A tyrosine on the helical face of the target, a four helix bundle protein, lay where both main helices of a 76-residue minibinder came to rest.

Target sequence: MQRPERDRKEPTEFNVIVKAKDLVKHTFTITNSTERYPKKYRFTLVNRIQDKAVDIYECVLEANELDLRDAQEYRQRQKLQAKALTYCKELLFFIELSQEMGFISMSSCEYWSKLALEVKYMTTAWKKRDKTRA

Starting binder: MSDRKRRLLFLAKIAMRYALVYERLLAERGDLDDLEAAQDIKEDVASMLGDSPELHAAFAAAVANGEVDPVDDDDQ

Here is the predicted structure of the unmutated complex.
């Protein structure tokens, strides 16, 4: 295997799960900061943000365990992939809201949004590939 | 440029980078699903830019300057 081909990232199910884990870890790191997020927003904002990130990871992990060759499991796999996409859109809004409320810098907003978009677009491609392979 | 436009421009650049990744995979593997993925992502880019001449000009400049070229994830 040539080095340039080895160094390029290819979208795969494993890469989506790795990226979703990274998104969860970063989400908890940034939202656990009491310097950034006032404690009064813990229930109404912070917990919801953290739940959304975990939901995304759980959706992609569970989807990957379902057999795309079984008709019922394929349909559930597709539903979980669609939920993950929706949850990414919701998380992107919460990241935007966090910056608009002044809890995170524009730079932090950009990086965190990038992580969420990576999961969203890798999941988009994964869902389309599964449709062809089913 | 406002914070909202700066954020939208940044997201559009990231989205386009991923669209180009899937176009590269299409060229390498011939998988039309990669084309469909790239097209969906480009629709998100268009939505982010909207009808803002400032955003369209900034995005066009970023493309011309190589700011949306696909790169390995470990370059981050």
């Amino acid at each position: 295997m040539q080095r340039p081909e080895r160094d390029r990232k290819e979208p795969t199910e494993f890469n989506v799960i790795v990226k979703a884990k990274d998104l969860v870890k970063h989400t908890f790191t940034i939202t656990n900061s009491t310097e950034r997020y006032p404690k009064k927003y813990r229930f109404t904002l912070v917990n919801r943000i953290q739940d959304k990130a975990v939901d995304i990871y759980e959706c992609v992990l569970e989807a990957n365990e379902l057999d795309l060759r079984d008709a019922q499991e394929y349909r559930q796999r597709q539903k979980l992939q669609a939920k993950a996409l929706t949850y990414c859109k919701e998380l992107l809004f919460f990241i935007e809201l966090s910056q608009e409320m002044g809890f995170i810098s524009m730079s932090s907003c950009e990086y965190w949004s990038k992580l969420a978009l990576e999961v969203k677009y890798m999941t988009t491609a994964w869902k389309k590939r599964d449709k062809t392979r089913a | 440029m406002s914070d909202r436009k700066r954020r939208l421009l940044f997201l559009a650049k990231i989205a386009m980078r991923y669209a180009l990744v899937y176009e590269r995979l299409l060229a390498e593997r011939g998988d039309l699903d990669d084309l469909e993925a790239a097209q969906d992502i480009k629709e998100d880019v268009a939505s982010m830019l909207g009808d803002s001449p400032e955003l369209h000009a900034a995005f066009a400049a970023a493309v011309a300057n190589g700011e949306v070229d696909p790169v390995d994830d470990d370059d981050q």

This tyrosine, Tyr121, met Ala15 and Tyr18 from the binder's first helix and Ile41 and Asp44 from its second. All structures and outcomes described here were computed rather than measured, with each design judged at its predicted interface. Each round made one edit to the incumbent, the best binder so far. Residues numbered above 76 always belong to the target.

## Round 1: position 76

Valine in place of Gln76 was far superior by the score and was carried forward. At the end of the binder's tail, glutamine had grazed target Lys114 and Glu118, whereas valine lightly brushed target Thr12, Met122 and Arg129. Such faint contacts explained little, although a new salt bridge between binder Asp34 and Arg129 may have contributed.

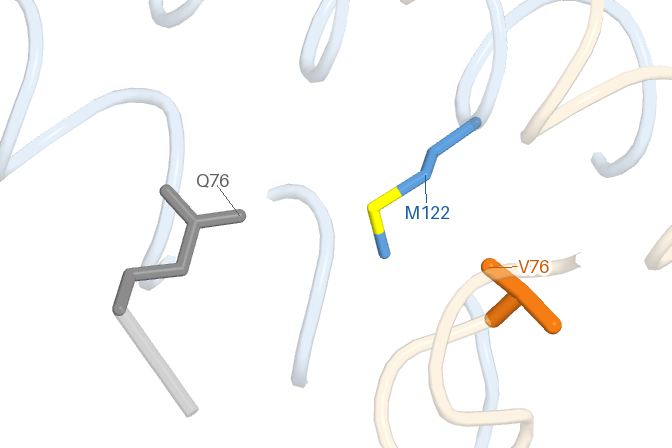
Valine (orange) in place of Gln76 (gray), with target Met122 (blue) and the old binder laid onto the new pose. Only one of the repeated predictions is pictured each time, with dashes for its possible hydrogen bonds; the text goes by what most predictions agree on, which may be fewer bonds.

## Round 2: position 36

Serine in place of Glu36 left the score essentially unchanged, and the incumbent stood. This second-helix residue still lay against target Lys128, and a hydrogen bond replaced the salt bridge, apparently an even trade.

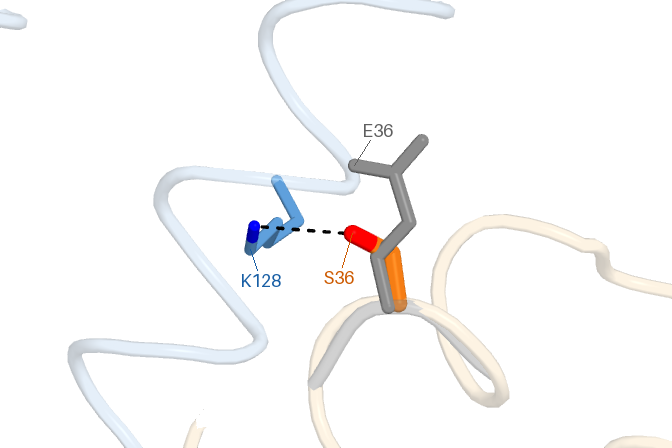
Serine in place of Glu36, beside target Lys128.

## Round 3: position 10

With asparagine in place of Phe10, the design was expected to be a far weaker binder and was set aside. The phenylalanine ring, on the first helix, had rested against target Glu110 and Lys114. The variant could not be placed reliably, so its contacts offered no explanation.

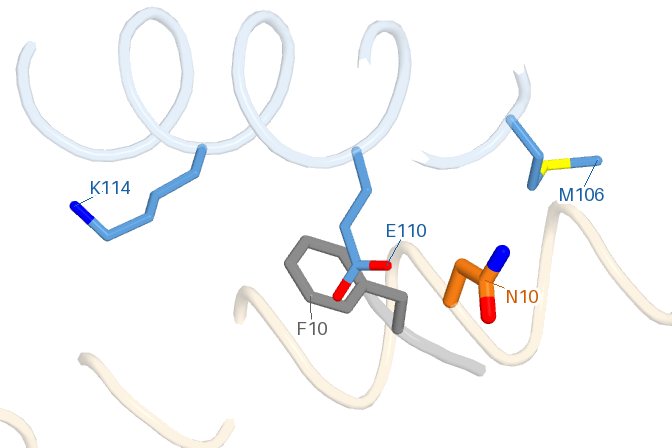
Asparagine in place of Phe10, with target Met106, Glu110 and Lys114.

## Round 4: position 75

Leucine in place of Asp75 proved inferior by the score and was dropped. The tail aspartate had skimmed target Asn15, Lys19 and Met122, and leucine kept only a slight touch on Met122. An acid may have suited the nearby lysine better, though these contacts were tenuous.

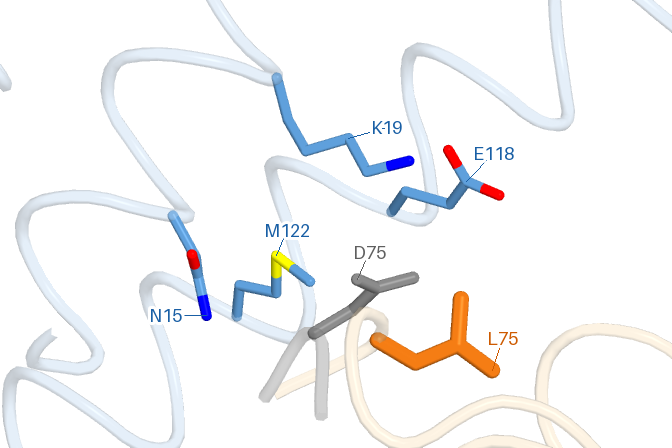
Leucine in place of Asp75, with target Asn15, Lys19, Glu118 and Met122.

## Round 5: position 40

Glutamate in place of Asp40 scored level with the incumbent and was not adopted. The longer side chain preserved the salt bridge from the second helix to target Lys128 and added packing against that lysine and Thr124. The shared negative charge seemed to matter more than the extra reach.

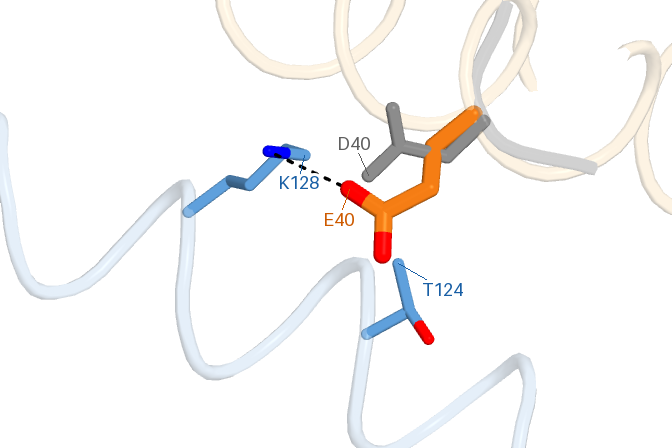
Glutamate in place of Asp40, near target Thr124 and Lys128.

## Round 6: position 33

Glycine in place of Asp33 was expected to give a stronger binder, and this design became the incumbent. Near the start of the second helix, aspartate had pressed against target Lys128 and Arg129 and hydrogen bonded to Thr132. Glycine scarcely reached them, but binder Asp31 took up a hydrogen bond to Thr132. Removing the side chain may have let the adjoining loop settle against the target.

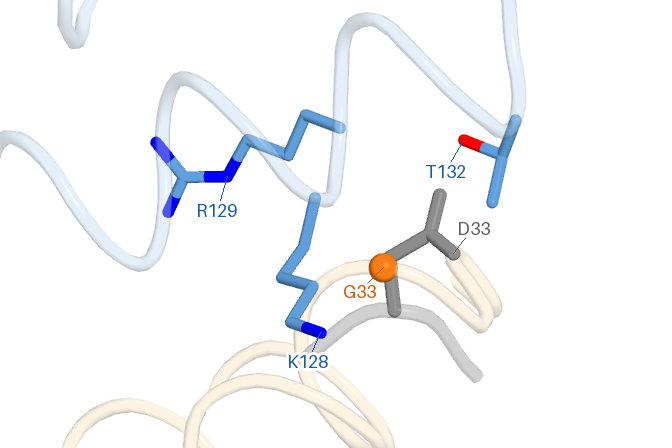
Glycine in place of Asp33, with target Lys128, Arg129 and Thr132.

## Round 7: position 10

Asparagine in place of Phe10, now alongside Gly33, scored about the same as the incumbent and was not kept. Asparagine retained the packing against target Glu110 but lost that against Lys114. The contacts did not explain the contrast with round 3, but the ring was evidently not required in every background.

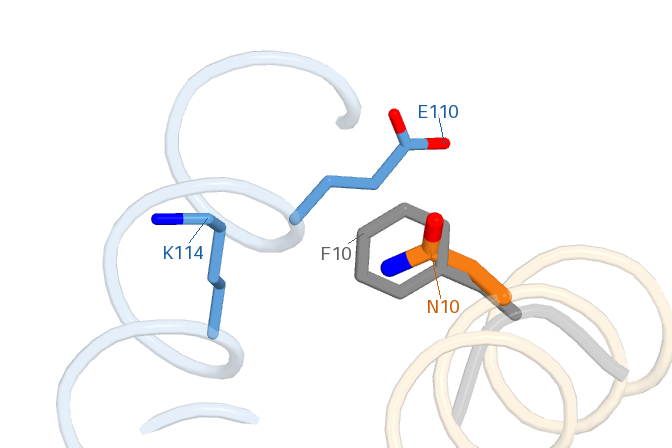
Asparagine in place of Phe10, beside target Glu110 and Lys114.

## Round 8: position 29

Lysine in place of Arg29 made no appreciable difference to the score, so arginine stayed. At the end of the first helix, it had held a positive charge near target Arg129, whereas lysine found no consistent partner. Any relief from repulsion may have been offset by the loss of a backbone hydrogen bond between binder Val76 and Arg129.

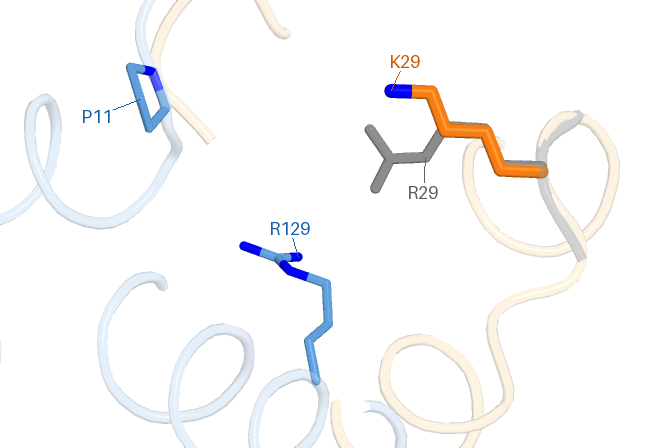
Lysine in place of Arg29, with target Pro11 and Arg129.

## Round 9: position 11

Proline in place of Leu11 was comparable by the score, and leucine remained. Contact with target Leu117 survived while that with Ser113 disappeared, and binder Arg7 lost its salt bridge to Glu96 and its packing against Cys109. Proline also usually strains a helix, so the lack of a penalty in the first helix went unexplained.

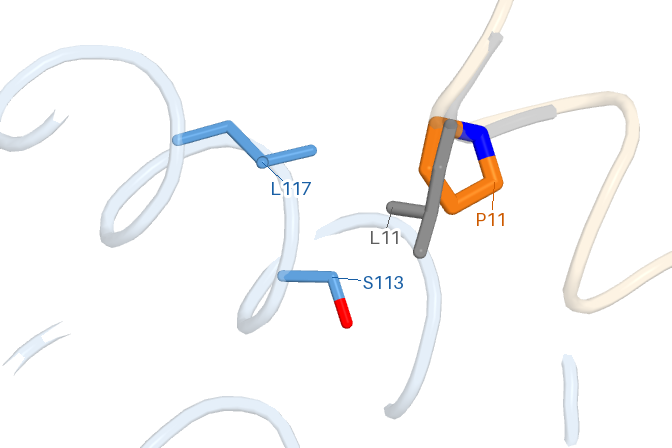
Proline in place of Leu11, near target Ser113 and Leu117.

## Round 10: position 14

Aspartate in place of Ile14 was far inferior by the score and was rejected. From the middle of the first helix, isoleucine had covered target Lys114 and Leu117. Aspartate lost Leu117 and brought its negative charge close to Glu118, probably exchanging hydrophobic packing for repulsion. Contacts also shifted along the helix: binder Asp3 lost its hydrogen bond to Gln99, and binder Arg7 left Glu96 for Glu110 and Ser113.

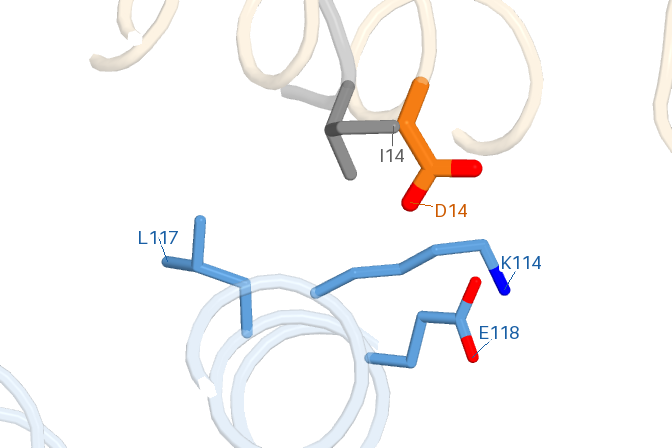
Aspartate in place of Ile14, with target Lys114, Leu117 and Glu118.

## Round 11: position 37

With tryptophan in place of Ala37, a much weaker binder was expected, and the incumbent held. The alanine methyl group, on the second helix, had sat directly against target Ala125. No dependable pose emerged for the variant, plausibly because an indole ring could not fit between such closely spaced helices.

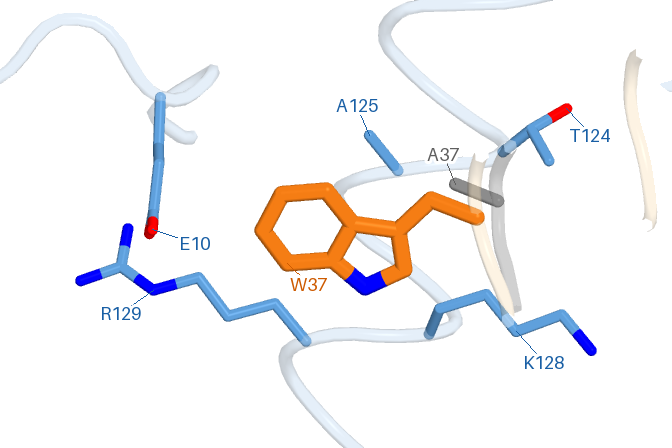
Tryptophan in place of Ala37, with target Glu10, Thr124, Ala125, Lys128 and Arg129.

## Round 12: position 36

Tyrosine in place of Glu36 was neither superior nor inferior by the score, and glutamate stayed. The ring lay against target Lys128 and Thr132, without the former salt bridge. Together with the serine result, this suggested that the bridge was dispensable.

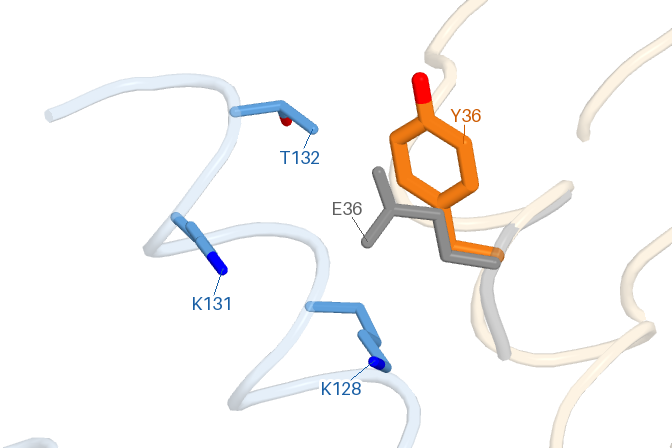
Tyrosine in place of Glu36, near target Lys128, Lys131 and Thr132.

## Round 13: position 10

Tyrosine in place of Phe10 was expected to bind about as strongly as the incumbent and was not adopted. Both rings rested on target Glu110 and Lys114, and the added hydroxyl gained no hydrogen bond to the target.

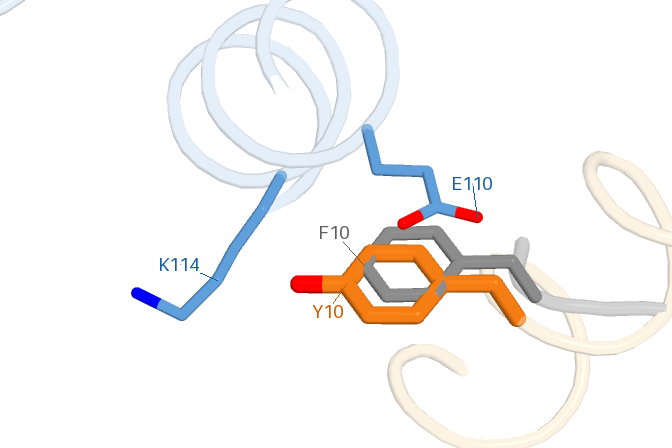
Tyrosine in place of Phe10, beside target Glu110 and Lys114.

## Round 14: position 36

Serine in place of Glu36, this time with Gly33 present, again scored on a par with the incumbent, which was retained. As before, a hydrogen bond to target Lys128 stood in for the salt bridge while the packing persisted.

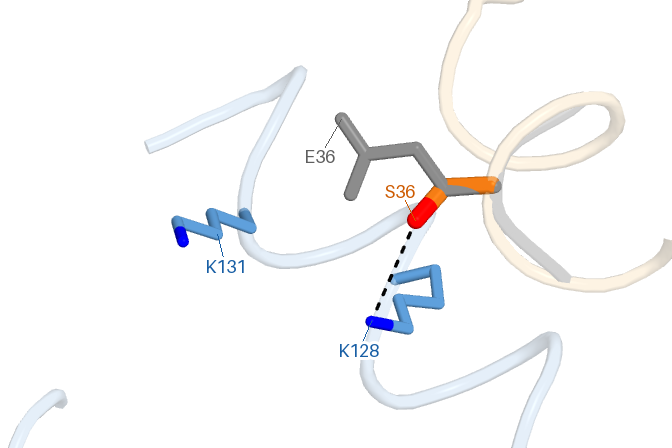
Serine in place of Glu36, with target Lys128 and Lys131.

## Round 15: position 3

Glutamate in place of Asp3 hardly moved the score and was not carried forward. At the start of the first helix, either acid hydrogen bonded to target Gln99 and leaned on Met106, so the added length appeared immaterial.

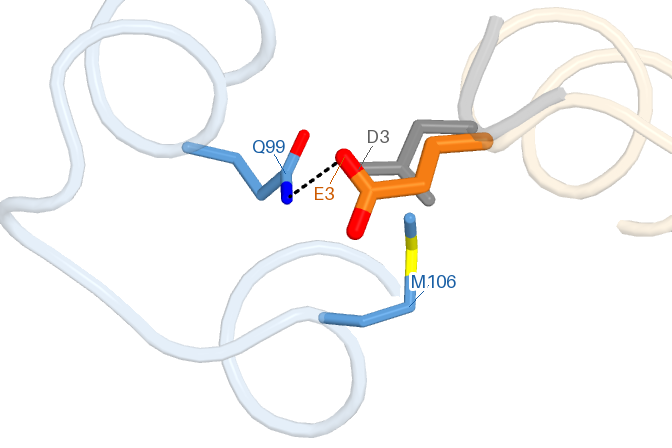
Glutamate in place of Asp3, near target Gln99 and Met106.

## Round 16: position 34

Tyrosine in place of Asp34 was superior by the score and gave the new incumbent. This second-helix position exchanged its salt bridge with target Arg129 for a hydrogen bond and packing, while binder Asp31 gained both packing and a salt bridge there. Enclosing the arginine more fully may have supplied the benefit. Binder Arg29 also ceased to lie near Arg129. In the binder's tail, Asp73 gained a backbone hydrogen bond to target Lys9, while Asp75 and Val76 lost theirs to target Asn15 and Arg129.

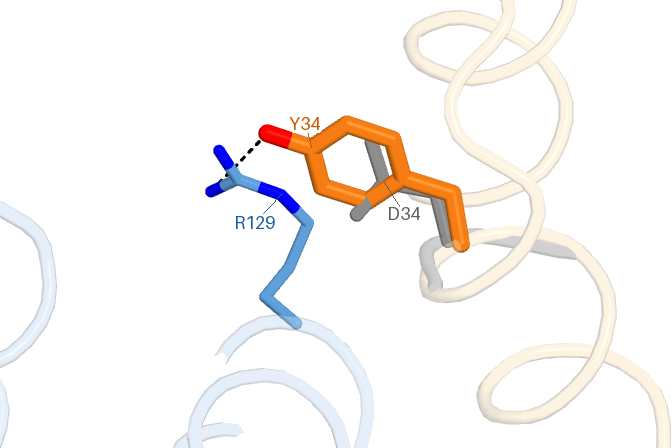
Tyrosine in place of Asp34, beside target Arg129.

## Round 17: position 22

Leucine in place of Tyr22 was expected to make a weaker binder and was discarded. Both side chains reached from the first helix to target Ala125, so the local contact did not explain the decline. Among other shifts, binder Glu36 lost its salt bridge and binder Asp74 its backbone hydrogen bond to target Asn15, while binder Arg29 gained a salt bridge to target Glu10.

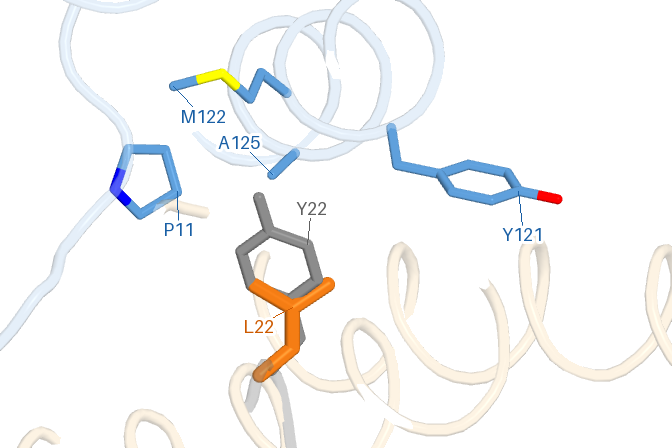
Leucine in place of Tyr22, with target Pro11, Tyr121, Met122 and Ala125.

## What the predictions favored

The best design overall came from round 16 and carried Gly33, Tyr34 and Val76. It was far superior to the start by the score, and its interface was predicted with confidence.

Final binder: MSDRKRRLLFLAKIAMRYALVYERLLAERGDLGYLEAAQDIKEDVASMLGDSPELHAAFAAAVANGEVDPVDDDDV

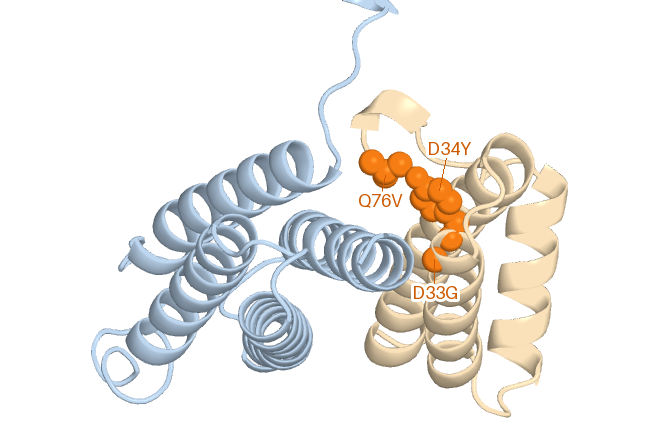
The final complex, with the target pale blue, the binder pale orange and side chains that differ from the start as orange spheres.

The predictions favored a largely hydrophobic centre, with binder Leu11 and Ile14 against target Leu117, and binder Ala15, Tyr18 and Ile41 around Tyr121. Charged binder residues flanked it: Arg6 and Arg7 met the target's glutamates, while Asp40 and Asp44 met Lys128 and Lys120. Of these positions, only 11, 14 and 40 were varied, so the others' roles rested on contacts alone.

The preferred binder had a hydrophobic side chain at 14, a small one at 37, and tyrosine over leucine at 22. Near Arg129 and Thr132, it combined glycine at 33 and tyrosine at 34 with an acid at 31, and its tail held aspartate at 75 and valine at 76. Position 36 was permissive, and 3 and 40 accepted either acid. An aromatic ring was the safer choice at 10, where asparagine gave inconsistent results. The predictions weighed most clearly against an acid at 14, beside target Glu118, and against bulk at 37, facing target Ala125.